# A nanobody against a glutaredoxin

A proline, lodged in a helix among glutamates, marks this site on a glutaredoxin from Nitrosopumilales.

Target: MEKIIVFVVPAVNGHLKIIQSNLKMNHKIEILTTPSCGNCKVVEAMLDEMNIKYTVIDVTEKPEYLEKYPIFTAPGVVIDDKLVFTGIPKKHELLEKLSA

Starting nanobody: EVQLVESGGGTVQPGGSLRLSCEVSGTLSGNKLEGWDRQAPGKQRELVATITSRGRPYYADSVKGRFAISRDKDKNTVYLEMNNLKPEDTAVYYCDVLHVLSSSGVFTRSWGQGTQVTVSS

The two are predicted to dock like this:
Amino acid sequence: MEKIIVFVVPAVNGHLKIIQSNLKMNHKIEILTTPSCGNCKVVEAMLDEMNIKYTVIDVTEKPEYLEKYPIFTAPGVVIDDKLVFTGIPKKHELLEKLSA
Amino acid sequence: EVQLVESGGGTVQPGGSLRLSCEVSGTLSGNKLEGWDRQAPGKQRELVATITSRGRPYYADSVKGRFAISRDKDKNTVYLEMNNLKPEDTAVYYCDVLHVLSSSGVFTRSWGQGTQVTVSS
């Protein structure tokens, strides 16, 4: 299933630019977190804004995720069983991964 | 600083049992993972078992059903009960503690010097 996301951003030449992306809504997304992780909340907010479902995994509660996805800092962004980002991704990079 | 002292290793016949102990000293607070890794000659270090601060255990598939991890908070000691030991369990076993230091999710990890477990017929 695809969802087209359209938004408007300022362009370098002083005009507005329309960005359109074909967002696939069937990705399995897991956010690897720790307790009270502020950066994790930023990533969660990005996904909420895009109306994308995800699961939050506290790695200190579920250490199997640290064995499978060895991260040194949260958040870890796992898309379709692959660790794709660590830390806060840029919004356009996240959109690109979710549009493939 | 955290200090980890392992004990309880040794040589045992297949099917035998051993109990490993890890005394944890030093200042730690907040959420942590305490557990055991092992490394056999010529192989990469692998997770054996870990226990969360709430007491939930996790086991590698190769030891599930045979090993049991537990913690005595009063003694600051983590135990690994190893039963029905097999030659493939032969390795140096390391106690480890993973501690989350900040709300940004940065980890600190400490290991002991290891204790040898040998399973031979």
């Amino acid at each position: 299933m695809e969802k087209i996301i359209v938004f408007v951003v300022p362009a370098v030449n002083g005009h507005l630019k329309i960005i359109q992306s074909n967002l696939k809504m069937n990705h399995k997304i897991e956010i690897l977190t720790t307790p009270s992780c502020g950066n994790c909340k930023v990533v969660e907010a990005m996904l909420d804004e895009m109306n994308i479902k995800y699961t939050v995994i506290d790695v200190t509660e579920k250490p199997e995720y640290l064995e499978k996805y060895p991260i040194f800092t949260a958040p870890g962004v796992v898309i379709d069983d692959k660790l794709v980002f660590t830390g806060i991704p840029k919004k356009h990079e996240l959109l690109e991964k979710l549009s493939a | 600083e955290v200090q980890l002292v392992e004990s309880g290793g040794g040589t045992v016949q297949p099917g035998g049992s051993l109990r490993l102990s890890c005394e944890v000293s030093g200042t730690l607070s907040g959420n942590k993972l305490e557990g055991w890794d092992r490394q056999a000659p010529g192989k990469q270090r692998e997770l054996v078992a870990t226990i969360t601060s709430r007491g939930r255990p996790y086991y590698a598939d190769s030891v599930k059903g045979r090993f049991a991890i537990s913690r005595d908070k009063d003694k600051n000691t983590v135990y690994l009960e190893m039963n029905n030991l097999k030659p493939e369990d032969t390795a140096v076993y390391y106690c480890d503690v993973l501690h989350v230091l900040s709300s940004s999710g940065v980890f600190t990890r400490s290991w002991g010097q290891g204790t040898q477990v040998t399973v031979s017929s």

Structures and changes in binding are all computed, and no experiment has confirmed them. Numbering runs sequentially along each chain. Edits are always in the binder, and the residues they touch are the target's. Each step is compared with the reference, the best design so far.

## CDR3 and the F72 loop

Q: Step 1 is S103N+V106R+F107L. S103 makes a backbone hydrogen bond with G38, V106 grazes F72 and T73, and F107 covers T34, L66 and I71 through T73. What follows?

A: The trio is predicted to be strongly beneficial and becomes the reference. N103 loses the G38 bond and R106 still only grazes, but L107 gains a backbone bond with F72. A smaller side chain may let the backbones approach, though no edit is isolated.

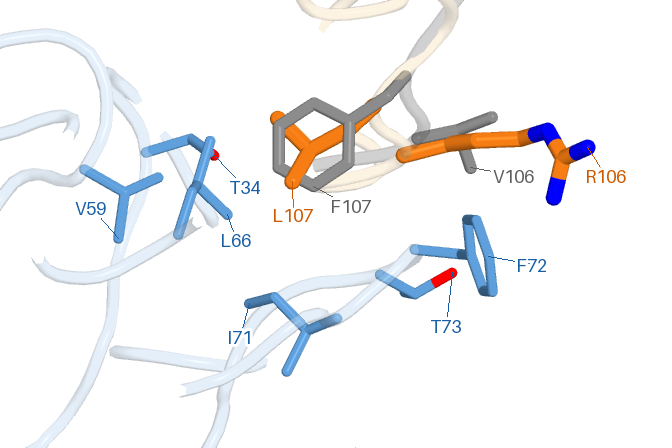
F107L and V106R near target L66, I71 and F72, with old side chains gray, new ones orange and the target blue. In every panel, a dashed line is a polar contact in that particular model; the text follows the consensus of the predictions, so the two can differ.

Q: In step 2, T52 rests on E61 and P63, while N103 and R106 make glancing contacts. How does T52S+N103S+R106I fare?

A: It is predicted to be deleterious and is dropped. S52 hydrogen-bonds to E61 and the G38 bond returns, but S52 leaves P63 and L107 leaves L66. Lost packing may outweigh the added bonds.

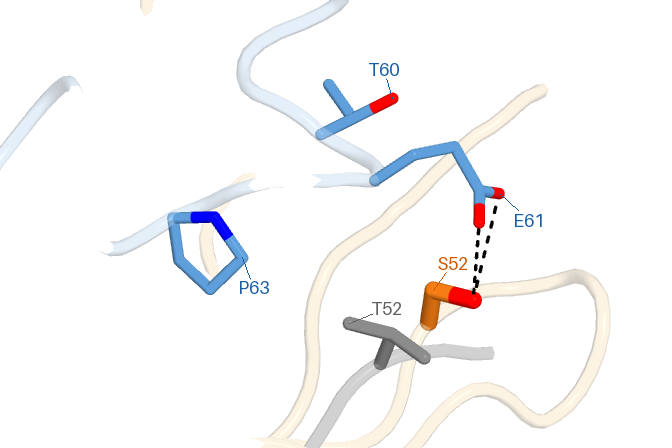
T52S beside target E61 and P63.

## CDR1, CDR2 and the P63 helix

Q: Step 3 tries L33I+Y58A+R106S. L33 lies against T60 and P63; Y58 spans P63, E64 and E67, hydrogen-bonding to the last; R106 skims F72 and T73. What happens?

A: The prediction is strongly deleterious, with no reliable placement on the target. Alanine can supply neither tyrosine's broad ring nor its hydroxyl, one plausible cause.

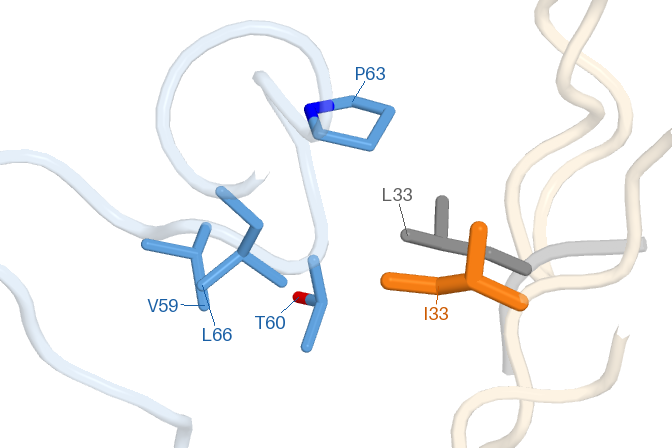
L33I near target T60 and P63.

Q: What about R56N+V100I+G105F in step 4? R56 bonds to the E61 backbone and forms a salt bridge with E64, V100 touches T34, and G105 pairs backbones with A74.

A: These edits are predicted to be strongly deleterious, leaving the binding geometry uncertain. Asparagine lacks arginine's reach and charge, and phenylalanine may crowd the loop.

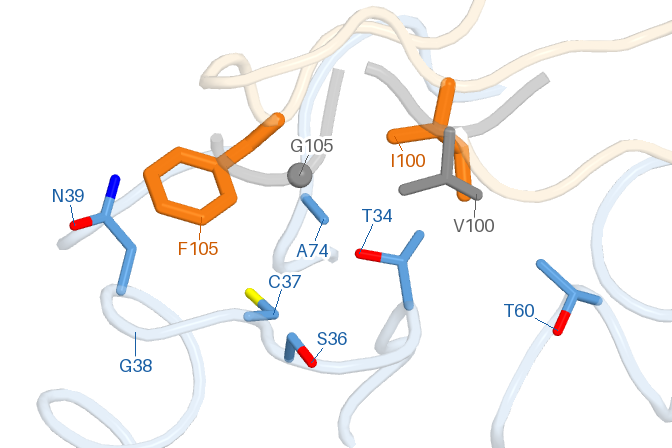
G105F and V100I near target T34 and A74.

Q: Step 5, L33H+Y58N, puts polar residues at the two positions that cover T60, P63, E64 and E67. Does the helix accept them?

A: A strongly deleterious effect is predicted, and no dependable complex emerges. Proline's nonpolar ring probably prefers the original hydrocarbon surfaces.

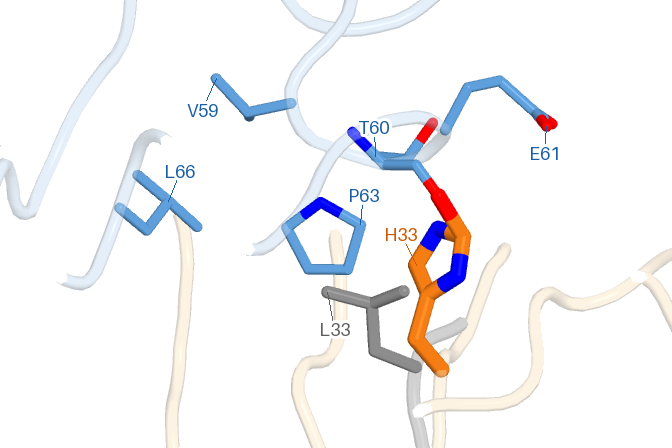
L33H beside target T60 and P63.

Q: Step 6 is L33M+L98D+G105T. L33 meets T60 and P63, L98 brushes L66, and G105 bonds to A74. What is the effect?

A: It is predicted to be strongly deleterious, with docking unresolved. A charge beside L66 or a branched residue beside A74 could be responsible.

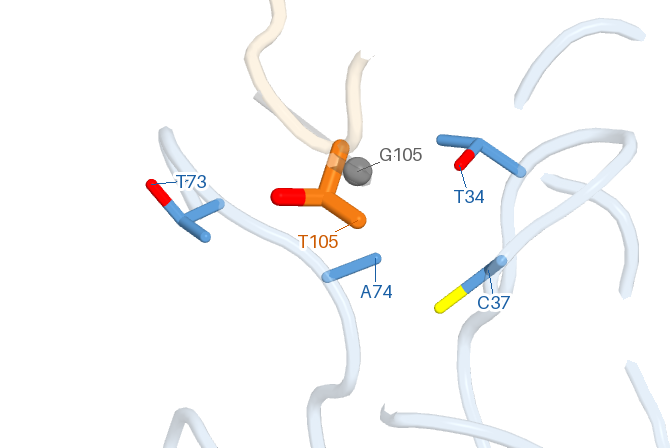
G105T near target T73 and A74.

Q: And N103H+G105S, step 7? N103 lightly meets S36 through G38, and G105 holds its backbone bond to A74.

A: The pair is predicted to be neutral, so the reference stands. H103 has no lasting contact, while S105 preserves the A74 bond. Position 105 apparently has room for a small side chain.

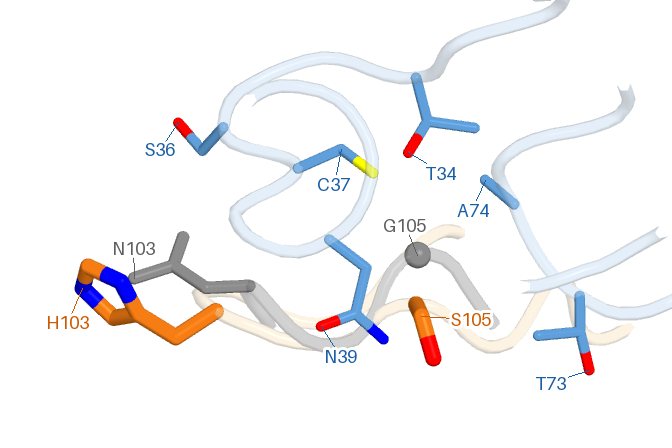
G105S and N103H near target S36, C37 and A74.

Q: Step 8, L33Y+R56Q, replaces the leucine on T60 and P63 and the arginine on E61 and E64. Which way does it go?

A: The computed change is strongly deleterious. Y33 touches T60 but not P63, Q56 disengages, T52 leaves P63, and Y58 loses its E67 bond. The bulky ring may displace the helix.

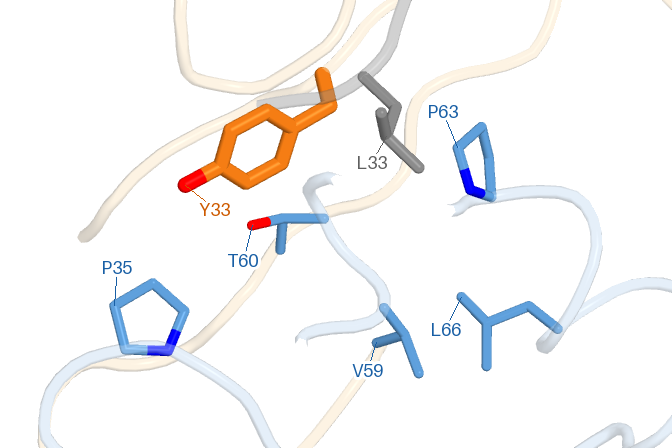
L33Y near target T60, P63 and L66.

Q: In step 9, N31 contacts P35, Y58 spans the helix, and L98 brushes L66. What does N31D+Y58W+L98Q do?

A: It is predicted to be strongly deleterious and yields no trustworthy arrangement. Tryptophan lacks the hydroxyl that serves E67, though the three effects cannot be separated.

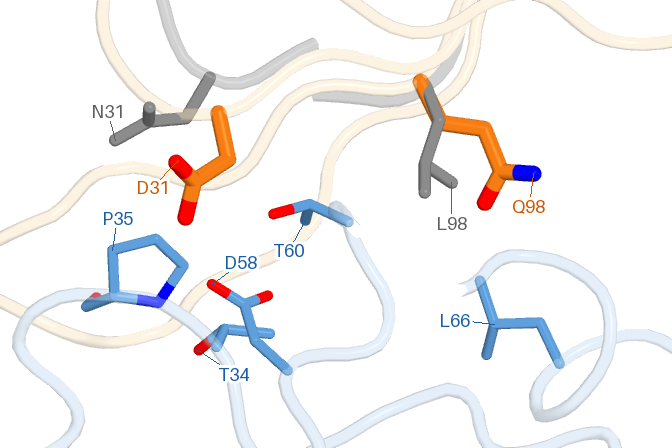
N31D and L98Q near target P35, T60 and L66, with the variant laid onto the earlier design's pose.

Q: Step 10 is L33Y+R54K+N103Q. L33 sits on T60 and P63, R54 grazes E61, and N103 grazes S36 through G38. What do you expect?

A: The set is predicted to be strongly deleterious. K54 and Q103 keep their light contacts, but L33's hold on P63, T52's hold on P63 and Y58's bond to E67 all vanish, as in step 8. That repetition points to the shared L33Y.

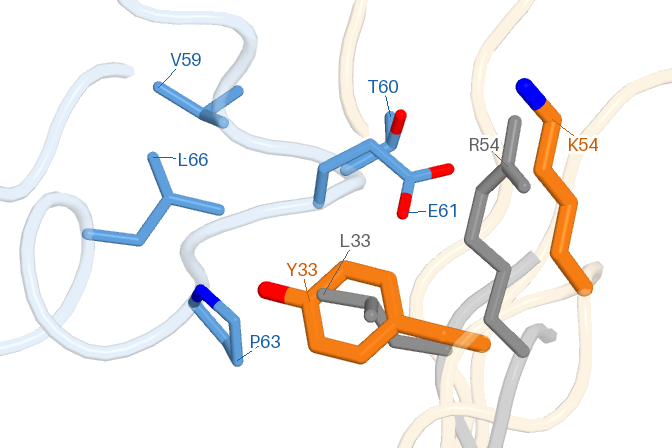
L33Y and R54K near target T60, E61 and P63.

Q: Can Y58W+L107I serve in step 11? Y58 covers P63, E64 and E67; L107 lies against L66, I71 and F72.

A: The prediction is strongly deleterious. W58 retains only E64. I107 keeps the F72 backbone bond and reaches T34, but stops packing against L66 and F72. Both side chains remain hydrophobic, so shape probably matters.

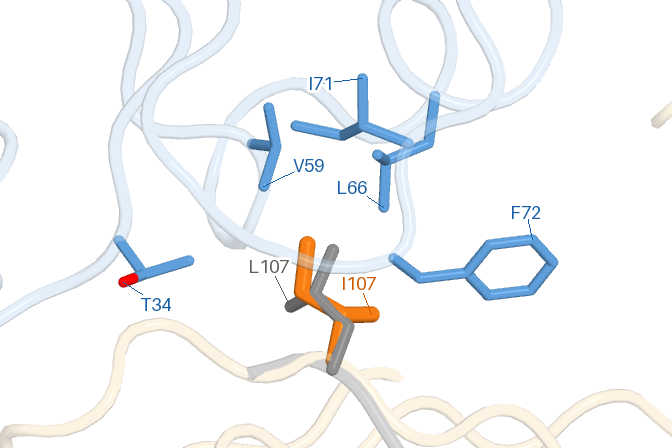
L107I among target T34, L66, I71 and F72.

## CDR3 and the T34 loop

Q: Step 12 is L101I+S104G. L101 has no persistent partner, and S104 just reaches T73 and A74. What results?

A: The pair is predicted to be beneficial and becomes the reference. I101 stays out of contact, while the G104 backbone hydrogen-bonds to T34. Glycine's flexibility may permit that turn.

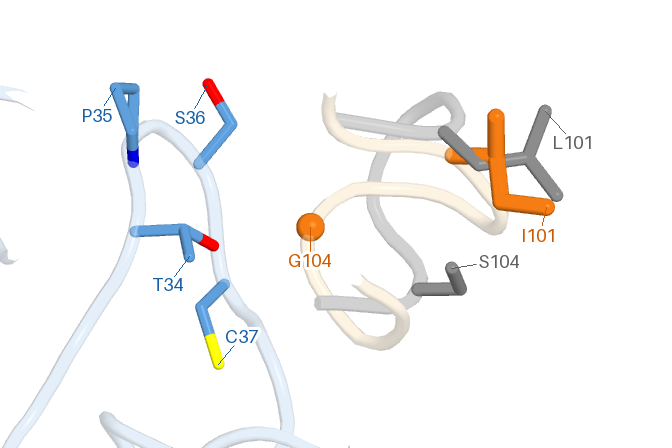
S104G and L101I near target T34 through C37.

Q: Step 13 brings R54Y+L98F+G105L. R54 grazes E61, L98 now rests on L66, and G105 bonds to A74. How does it compare?

A: It is predicted to be strongly deleterious, without a settled binding mode. Leucine may be too large at 105, although the other edits could contribute.

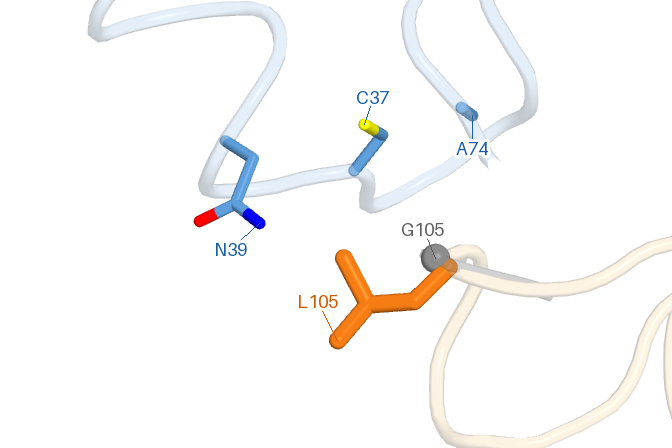
G105L near target C37, N39 and A74.

Q: What of N31P+H99Q+T108V, step 14? N31 touches P35 and T60 and hydrogen-bonds to T60; H99 and T108 have no regular partners.

A: A beneficial effect is predicted, and this becomes the reference. P31 keeps the packing without the hydrogen bond, and Q99 and V108 stay clear. The contacts do not explain the gain; proline might stiffen CDR1.

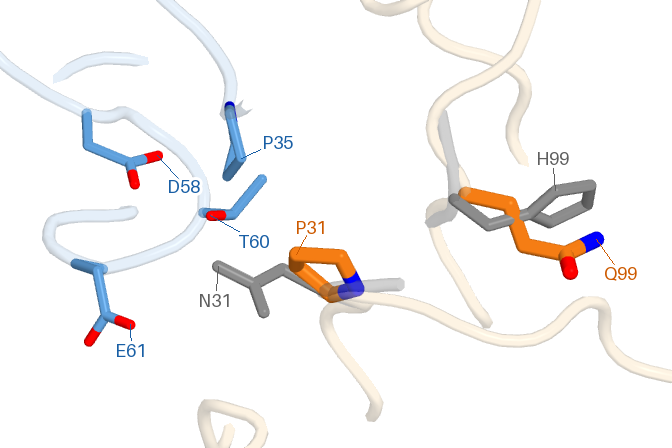
N31P and H99Q near target P35 and T60.

Q: Step 15 tries G104R+L107Y. G104 bonds to T34, and L107 nestles against T34, L66 and F72. What changes?

A: The pair is predicted to be strongly deleterious. The R104 backbone bonds to N39 instead. Y107 bonds to I71's backbone but gives up T34, L66 and the F72 backbone bond. The added bulk seems to shift CDR3.

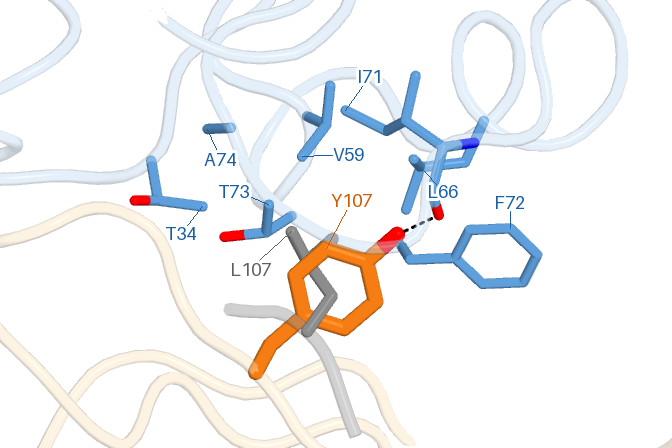
L107Y near target L66, I71 and F72.

Q: In step 16, V100 leans on T34 and G105 pairs with A74. Where does V100D+G105Y lead?

A: The computed outcome is strongly deleterious. D100 bonds to T34, N103 to S36, and Y105 to T73, while G104 takes over A74. L107, however, leaves T34 and L66. The new bonds probably come at the cost of a displaced loop.

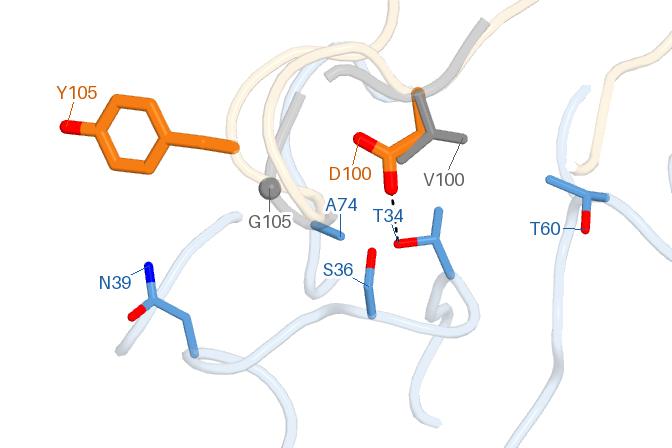
G105Y and V100D near target T34 and A74.

## The acidic edge at E61 and E64

Q: Step 17 is R56M+L98F+R106F. R56 engages E61 and E64, L98 skims L66, and R106 skims F72. What do hydrophobic replacements bring?

A: They are predicted to be strongly deleterious. F98 settles against L66 and F106 remains peripheral, but M56 merely grazes E61. Losing the salt bridge and hydrogen bond is a likely cost.

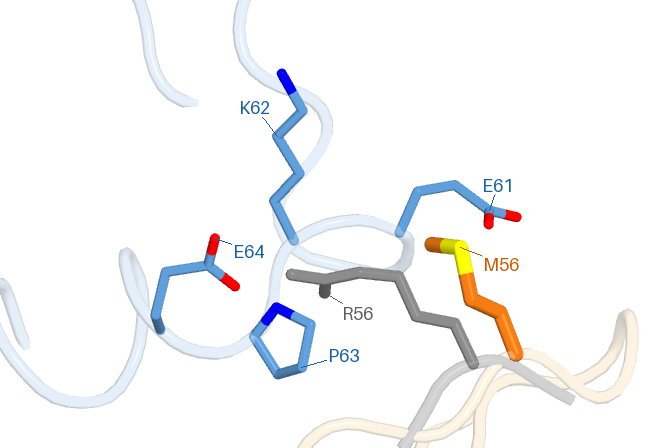
R56M beside target E61 and E64.

Q: Step 18 is R56K+N103S+L107F. R56 holds E61 and E64, N103 brushes S36 through G38, and L107 meets T34, L66 and F72. What is the verdict?

A: This combination is predicted to be strongly deleterious. S103 regains the G38 bond, and F107 spreads wider and keeps its F72 bond, but leaves L66. K56 makes neither of arginine's interactions, suggesting that charge alone is insufficient.

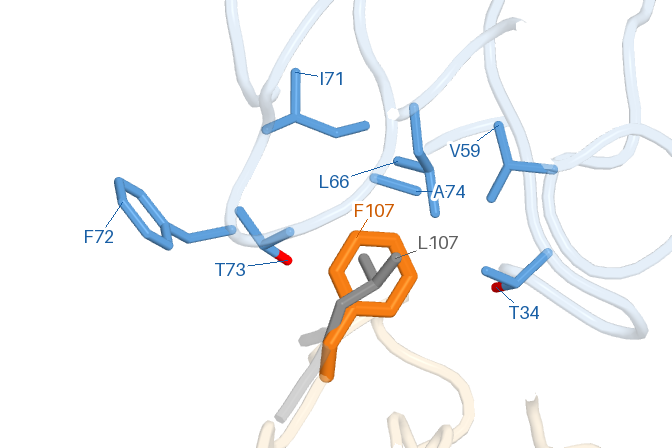
L107F among target T34, V59, L66 and F72.

## What this target wants

The best design comes from step 14. It carries N31P+H99Q+L101I+S103N+S104G+V106R+F107L+T108V, has a confidently modelled interface, and is predicted to bind far better than the start.

Final nanobody: EVQLVESGGGTVQPGGSLRLSCEVSGTLSGPKLEGWDRQAPGKQRELVATITSRGRPYYADSVKGRFAISRDKDKNTVYLEMNNLKPEDTAVYYCDVLQVISNGGRLVRSWGQGTQVTVSS

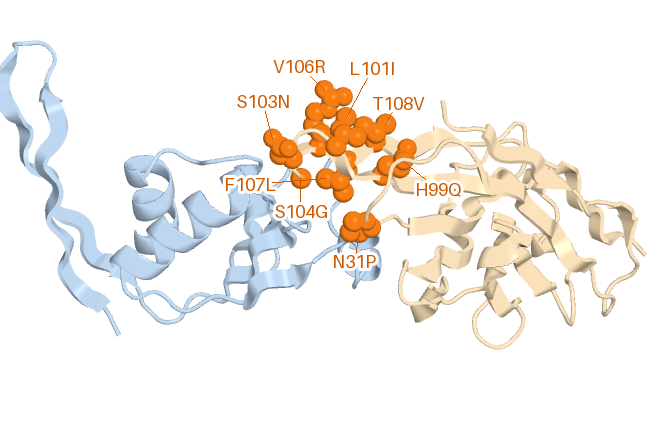
The final complex, with the target pale blue, the binder pale orange and side chains that differ from the start as orange spheres.

Every step combines edits, so preferences at single positions are inferences. Around target P63, the predictions favor close packing by binder L33, T50, T52 and Y58. For the glutamates, they favor arginines at binder positions 54 and 56, facing E61 and E64, and a tyrosine hydroxyl at 58 for E67. Binder P31 and V100 suit the target's P35 and T34.

In CDR3, the predictions favor backbone hydrogen bonds: glycine at 104 for T34, glycine or serine at 105 for A74, and leucine at 107 for F72, with its side chain reaching L66. They disfavor replacing binder L33, R56 or Y58, adding bulk at 104 or 105, and buying extra hydrogen bonds at the expense of packing.